# Designing a minibinder for YbaB

The target is the nucleoid-associated protein YbaB from Mycobacteriaceae.

Target sequence: MFDGLFQDSDDVDLETIMSDMDKALGAIAESAQRMAIETADARSKDHLVRVWVNAQGIVVQVEVDDEVFAEATSTQVAESMLEATQAAAARMNDKSKIFQADILKQTSALGAGIPGVGAMGTIDDFAKLQPTVPLSPPNSRERQAMAEQLDDGDGPDDPEPPMTVLDRR

Starting binder sequence: HDDDSDSHLFDIIERLFEIVLERYAEKIADKARDSDDPEEAREYLRAFLRRERSFLRFLDLFRARRRQSRRRRRRRR

In silico complex, binder last:
């Protein structure tokens, strides 16, 4: 009797645990389906280029203002394309973070009645499991700094610029 | 790792499902370890594995036309 009052996990049967798991998995699947059809868009600051990306970060639409033909150099258009693409991708990353926070909140709430499950972790715990993918160009200082922190463990290939390797001696 | 996906969304979804499945598997294992009825516990473990297979099928549909690459390396995560 006394131990039963403080042992909530002993009072929860396997059928309830399974049902709660089904609800949590269903919530993730439903949220994933909604996210899969999302897009995000952004314009360059000069308004010459607008870019749409899908949930995978792939560009699915581009608009170029007619003023480009009269007023812009190819360098300006390239910079505007990069700026708009980076901004659209950043907005999709923000939507992804909201998606992650939403799922963690829902799954933690669903598991709250089952000790040892209801604390699925925080957004910070989940973020540690996901690598950061930079938006910067291939030779940026951001990418070089990340490559110097070579403690990611499970990363795929880490391309190292050959010229910087020669400098460490 | 499947290099043809490139998608943060699929990686996020897969890791969320892995975290949920691991937490509930641990709880089911705890109850099974303390159970007076090992046949009942085994039935729930089988039901858990069926849910896991259904999730993997859902991921395949979500990714569409995925190659038959080795998924065994992902289960180590």
């Amino acid at each position: 009797m006394f131990d039963g009052l403080f042992q909530d996990s002993d009072d929860v049967d396997l059928e309830t645990i399974m049902s709660d798991m089904d609800k949590a998995l269903g919530a993730i699947a439903e949220s994933a389906q909604r996210m899969a059809i999302e897009t995000a868009d952004a314009r360059s600051k000069d308004h010459l280029v607008r870019v749409w990306v899908n949930a995978q970060g792939i560009v699915v639409q581009v608009e170029v203002d007619d003023e480009v033909f009269a007023e812009a150099t190819s360098t300006q258009v390239a910079e505007s394309m990069l700026e708009a693409t980076q901004a659209a991708a950043a907005r999709m990353n923000d939507k992804s973070k909201i998606f992650q926070a939403d799922i963690l909140k829902q799954t933690s709430a669903l598991g709250a009645g089952i000790p040892g499950v209801g604390a699925m972790g925080t957004i910070d715990d989940f973020a540690k499991l996901q690598p950061t993918v930079p938006l910067s160009p291939p030779n940026s200082r951001e990418r070089q700094a990340m490559a110097e922190q070579l403690d990611d463990g499970d990363g795929p290939d880490d391309p190292e610029p050959p010229m910087t390797v020669l400098d460490r001696r | 790792h499947d290099d043809d996906s490139d998608s943060h969304l699929f990686d996020i979804i897969e890791r969320l499902f892995e975290i949920v499945l691991e937490r509930y598997a641990e709880k089911i294992a705890d109850k099974a370890r303390d159970s007076d009825d090992p046949e009942e516990a085994r039935e729930y473990l089988r039901a858990f594995l069926r849910r896991e297979r259904s999730f993997l099928r859902f991921l395949d549909l979500f990714r569409a036309r995925r190659r038959q690459s080795r998924r065994r390396r992902r289960r180590r995560r």

All structures and outcomes here are computed predictions, judged at the binding interface rather than measured.

## Along the binder's first helix

What does D11I+I28L do to the starting binder? The modelled interface is essentially unchanged, and neither mutation is kept. Binder position 11 has no lasting contact with the target as either aspartate or isoleucine. Although the pose shifts, L28 rests against the target's I17 and M18 just as isoleucine did, suggesting that this patch accepts either hydrophobic shape.

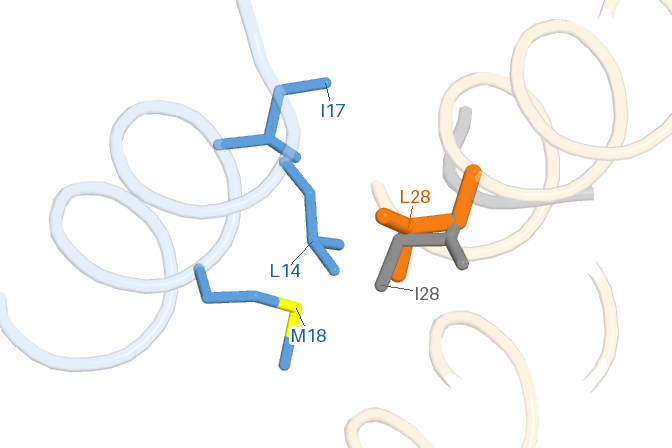
I28L beside target L14, I17 and M18, with the old side chain gray, the new one orange and target residues blue. Dashes in these pictures mark polar contacts in a single prediction; the discussion ignores those that don't recur across predictions.

How does H8W+D11A+Y24L fare? The result is a far poorer predicted binder, with no reliable placement on the target, and is dropped. The binder's H8 and D11 had no stable contacts, whereas its Y24 lay against target I17, D20 and M21. Losing that broad ring is a plausible cause, though the other mutations may contribute.

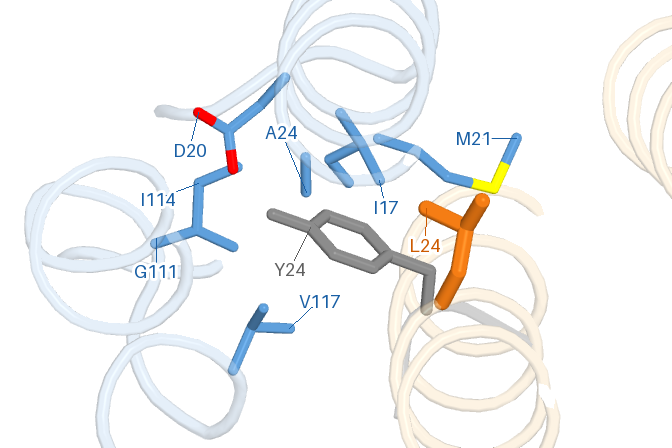
Y24L overlaid on the earlier pose, near target I17, D20 and M21.

## The face of the second helix

What happens with R51K+F55I+F62W? The modelled interface improves, and this becomes the best design so far. Like the arginine before it, binder K51 touches target M21 and forms a salt bridge with D22. It gives up M18 but adds L25 and a hydrogen bond to the backbone of G121.

The binder's two phenylalanines had no consistent contacts, but I55 now meets target L25 and F126, and W62 reaches P131. Binder V20 also picks up target T107. Wider hydrophobic coverage probably helps, although no single mutation can take the credit.

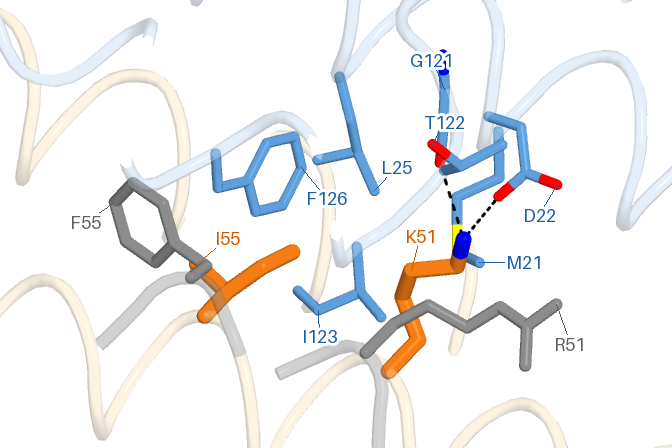
R51K and F55I near target M21, D22, L25, G121 and F126, with the old binder overlaid on the new pose.

## The hydrophobic side chains facing the target

Next, what comes of L9V+V20Y+F48V? The modelled interface deteriorates sharply, the binder's position becomes uncertain, and the mutations are discarded. In the best design so far, L9 contacts target M35, A36 and F99, while F48 on helix 2 covers target M21. Valines may be too short for those jobs. Binder V20 sits among target A24, L25, I28 and T107, where tyrosine may be too bulky.

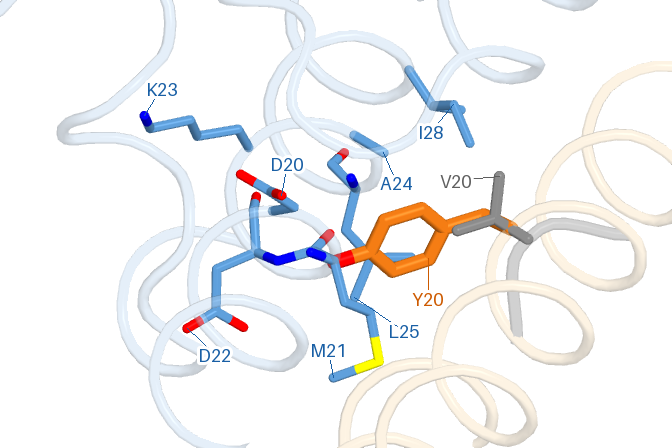
V20Y overlaid on the earlier pose, among target M21, A24, L25 and I28.

Where does L16I+V20N lead? It gives a much poorer predicted binder that cannot be placed with confidence, so it is set aside. Binder L16 had nestled among target I28, F99, I103 and L104. Isoleucine branches closer to the backbone and may fit differently, while asparagine brings a polar amide into the mostly hydrophobic surroundings of binder position 20. Either could be responsible.

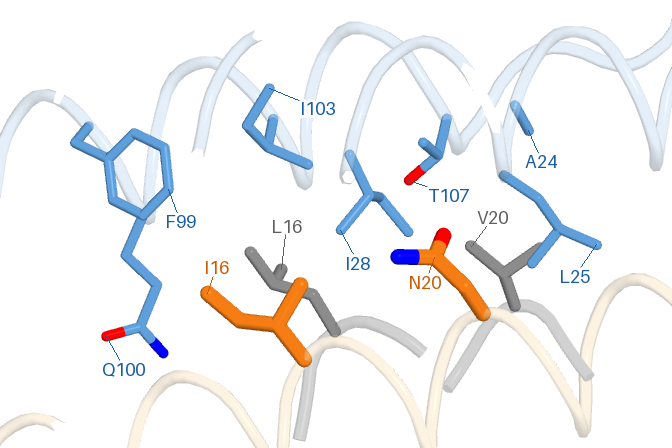
L16I and V20N overlaid on the earlier pose, near target A24, L25, I28, F99, I103 and T107.

## The end of helix 1 and the target's N-terminal loop

What is the effect of K31L+L61F? The modelled interface deteriorates, and the pair is not kept. Binder L31 retains the lysine's contacts with target L14 and I17, but cannot make its hydrogen bonds to the backbone of D10 and V12. Position 61 on helix 2 remains unengaged.

The pose also shifts. Target F126 trades binder I55 for I12, R15 and L16, binder K51 leaves target L25, and binder R23 loses its hydrogen bond to the target's T107 backbone. This rearrangement may underlie the decline.

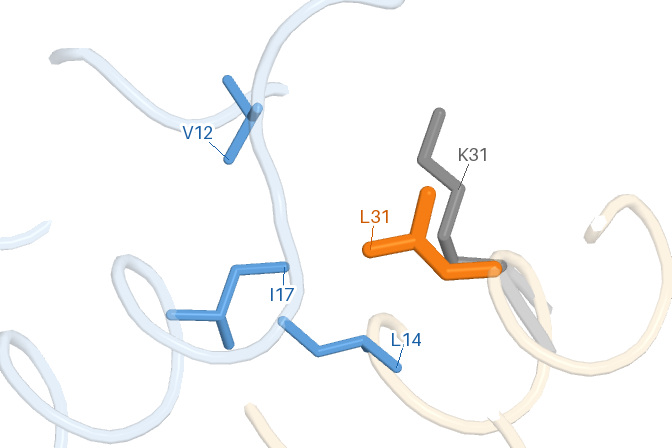
K31L near target V12, L14 and I17, with the old binder overlaid on the new pose.

And what about K31A+R33E? The predicted binder is neither clearly better nor poorer, so the best design so far stands. Binder A31 touches target V12 and L14, binder K27 takes up target I17, and K51 again leaves target L25. Position 33 makes no lasting contact with either charge. The hydrogen bonds from K31 vanish here too, so they appear dispensable and are unlikely to explain the previous round alone.

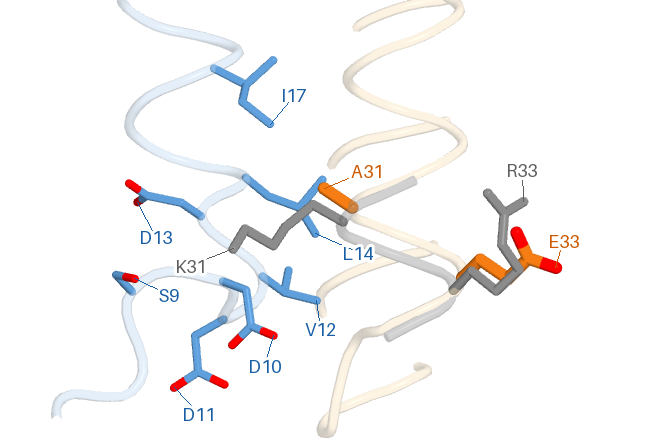
K31A and R33E, shown with target D10, V12, L14 and I17.

## Helix 1 against the target's helices

How does the binder respond to F17Y+Y24R? Its modelled interface deteriorates severely, leaving no trustworthy pose, and both mutations are dropped. Binder F17 had leaned on target L25 and I28, which offer a hydroxyl no side-chain partner. Binder Y24 had spanned target I17, D20, M21 and L110. Arginine could in principle pair with D20, but is probably a poor substitute for a ring on this largely nonpolar surface.

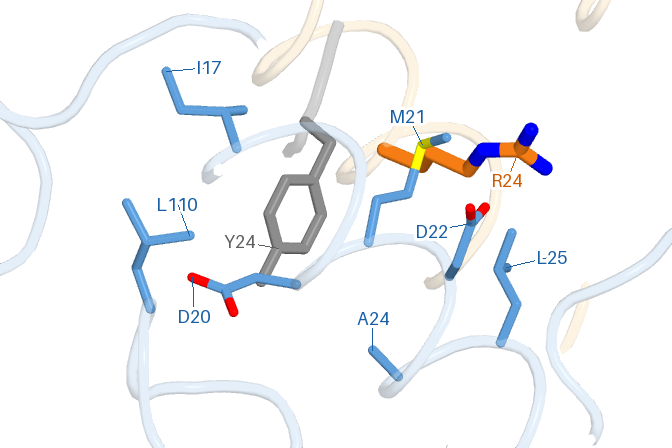
Y24R overlaid on the earlier pose, near target I17, D20, M21 and L110.

What follows from V20A+I28T+Y44F? This variant is a far poorer predicted binder, has no dependable pose and is discarded. Alanine offers less surface at binder position 20, and threonine adds polarity where binder I28 met target I17 and M18. Y44 on helix 2, which lay against target L14, E15 and M18, loses its hydroxyl. Weaker hydrophobic contact is a reasonable guess, but the effects cannot be separated.

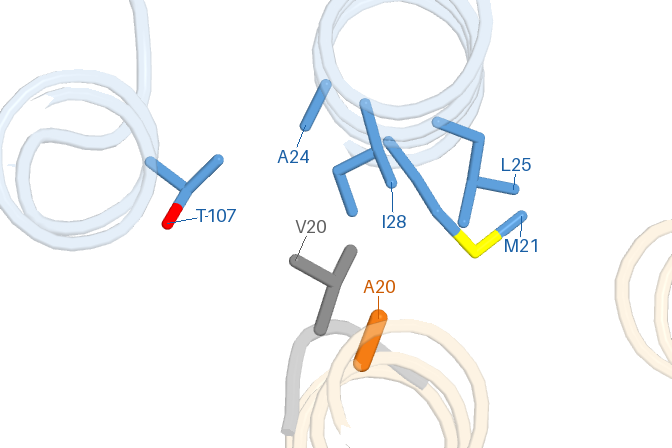
V20A overlaid on the earlier pose, near target A24, L25, I28 and T107.

What does I13L+F17Y+R23I bring? A poorer predicted binder results, and it is not carried forward. Binder L13 still touches target A32, and Y17 still touches L25 and I28. Binder I23 replaces a hydrogen bond to the target's T107 backbone with nonpolar contact at L110.

As the pose moves, binder V20, L21 and W62 lose target A24, L25 and P131 respectively, which may account for the decline. Because F17Y is compatible with a defined pose here, Y24R looks the likelier cause of the earlier collapse.

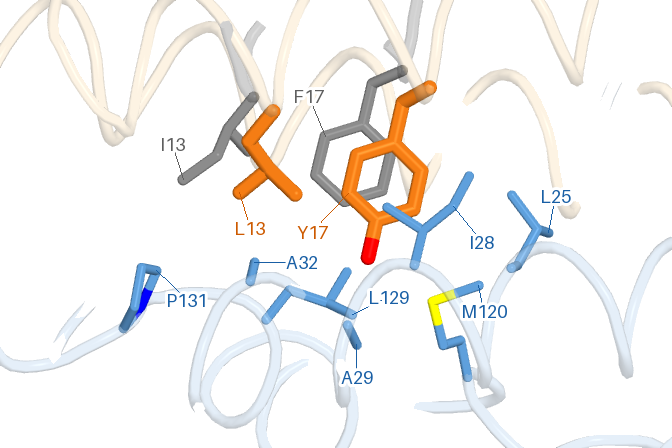
F17Y and I13L beside target L25, I28, A29 and A32.

How does L16W+V20W+R65E turn out? The modelled interface deteriorates greatly, with no credible docking arrangement, and the set is dropped. Binder L16 and V20 both pressed against target I28, so two tryptophans may crowd that spot. R65 on helix 2 only grazed target Q130, making its charge reversal a less obvious suspect.

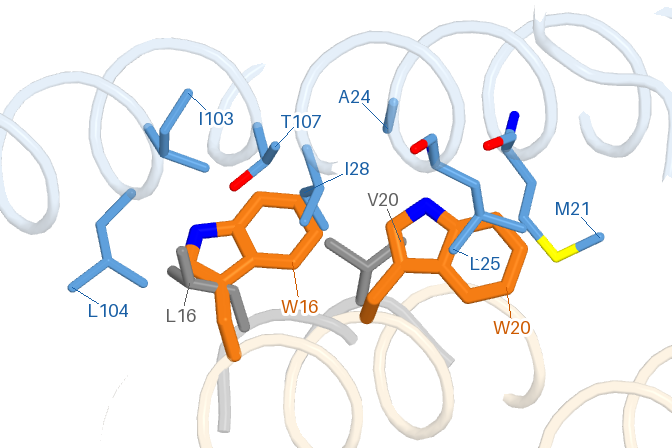
L16W and V20W overlaid on the earlier pose, near target A24, L25, I28, I103, L104 and T107.

What is the outcome of L9Q+V20I? The variant is a much poorer predicted binder whose placement is unresolved, and it is not kept. Glutamine puts a polar group where binder L9 met target M35, A36 and F99. Isoleucine adds only one carbon at position 20, so L9Q is the more evident mismatch, though a tight fit around valine remains possible.

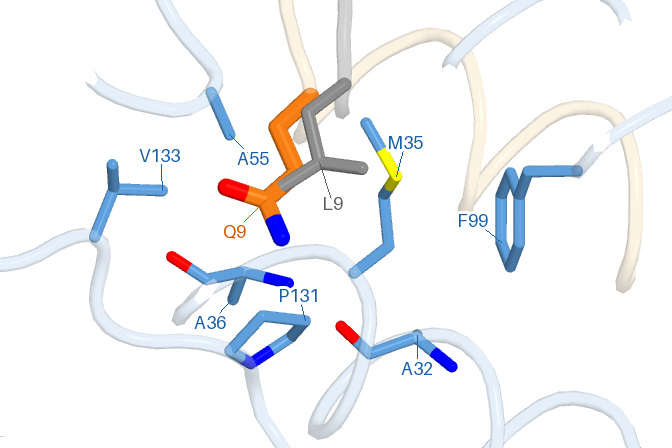
L9Q overlaid on the earlier pose, near target M35, A36 and F99.

## Where both helices meet the target

What changes with R15D+F58M? The design is a better predicted binder, and both mutations join the best design so far. Binder R15 only brushed target Q100, and D15 has no persistent contact. On helix 2, M58 keeps the phenylalanine's contact with target F126 but loses A127.

In the shifted pose, binder L16 gains target Q100, W62 gains Q130, and the hydrogen bond from binder R23 moves from the backbone of target T107 to that of L104. Binder V20 loses target A24, and I55 loses F126. The mutated residues' own contacts do not explain the gain, which may come from this reseating.

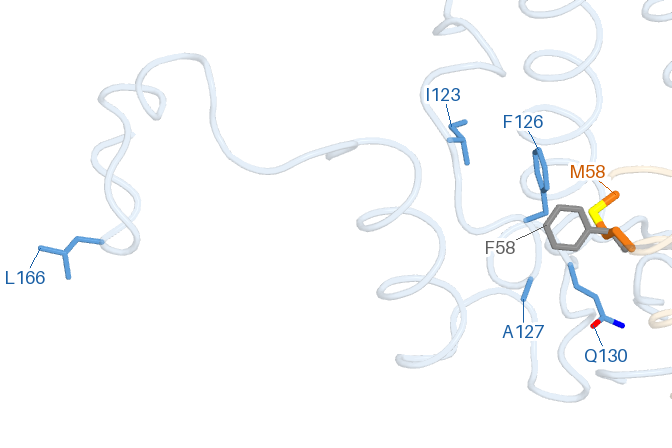
F58M beside target I123, F126, A127 and Q130.

How does H8Q+Y24V+F48L compare? The modelled interface deteriorates, so these mutations are left behind. Binder H8 lightly touched target N93 and S96, and Q8 now hydrogen-bonds to N93. However, binder V24 keeps target I17 and M21 without reaching D20, and L48 keeps M21 without M18.

Elsewhere, binder I28 and K31 lose target I17, V20 swaps target I28 for A24, and R23 gains a hydrogen bond to target T107 and contact with L110. The new hydrogen bonds apparently do not compensate for removing the two aromatic rings.

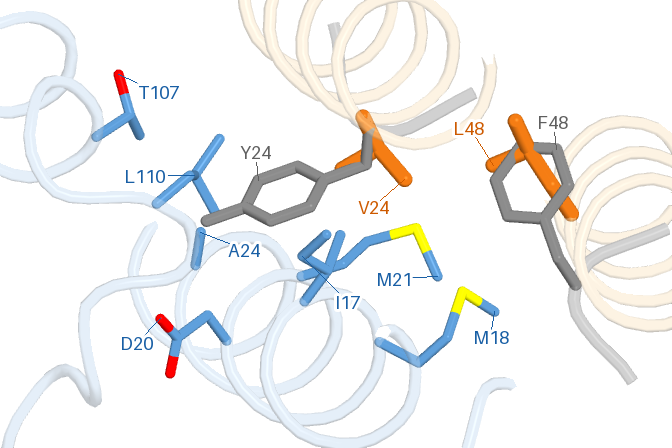
Y24V and F48L near target I17, M18, D20 and M21.

What does F10H+V20K do? It yields a far poorer predicted binder with no convincing pose, and is discarded. Binder F10 had covered target P131 and V133, a nonpolar patch less suited to histidine. Lysine introduces a long, charged side chain where binder V20 met target I28 and T107. Either mismatch could unseat the helix.

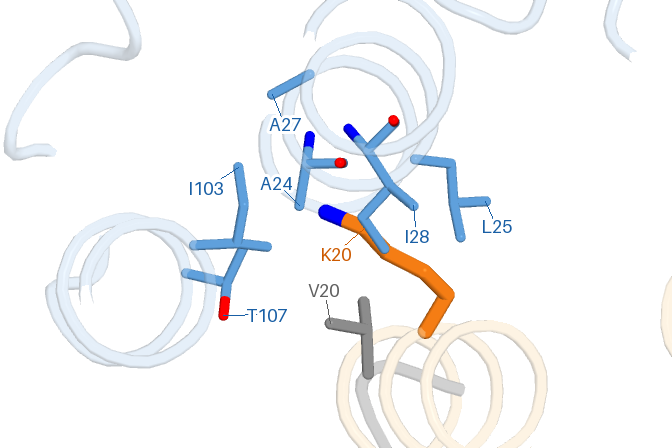
V20K overlaid on the earlier pose, near target A24, L25, I28 and T107.

## The whole interface

The best design overall carries R15D+R51K+F55I+F58M+F62W. It is a far better predicted binder than the starting design, and its interface is modelled with confidence.

Final binder sequence: HDDDSDSHLFDIIEDLFEIVLERYAEKIADKARDSDDPEEAREYLRAFLRKERSILRMLDLWRARRRQSRRRRRRRR

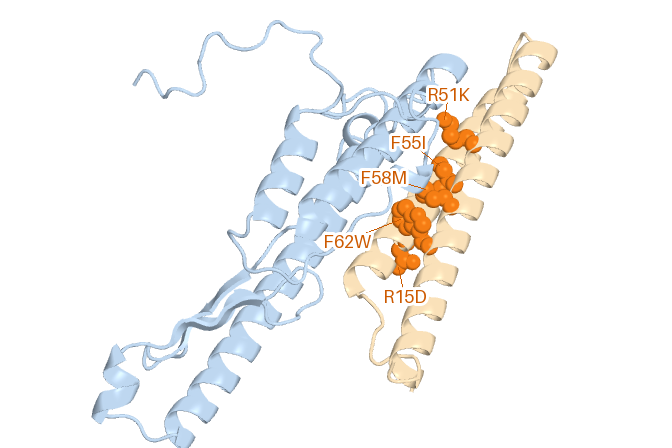
The final complex, with the target pale blue, the binder pale orange and side chains that differ from the start as orange spheres.

The predictions favor a continuous hydrophobic face on binder helix 1: leucine at 9 against target M35, A36 and F99, leucine at 16 among I28, F99, I103 and L104, and phenylalanines at 10 and 17 against P131 and L25 respectively. Valine is the safest choice at 20, since every round replacing it fared far worse, though always alongside other mutations.

Around target L14, I17, M18 and M21, they favor the binder's aromatic Y24, Y44 and F48, with isoleucine or leucine at 28. Further along helix 2, the preferred combination is K51 paired with target D22, I55 on L25, M58 on F126 and W62 on Q130 and P131. Binder D15 accompanies these without a direct contact, and the hydrogen bonds from K31 seem optional.

The models argue against adding polarity or charge to the hydrophobic face, crowding positions 16 and 20, or trading the aromatic rings at 24 and 48 for smaller side chains.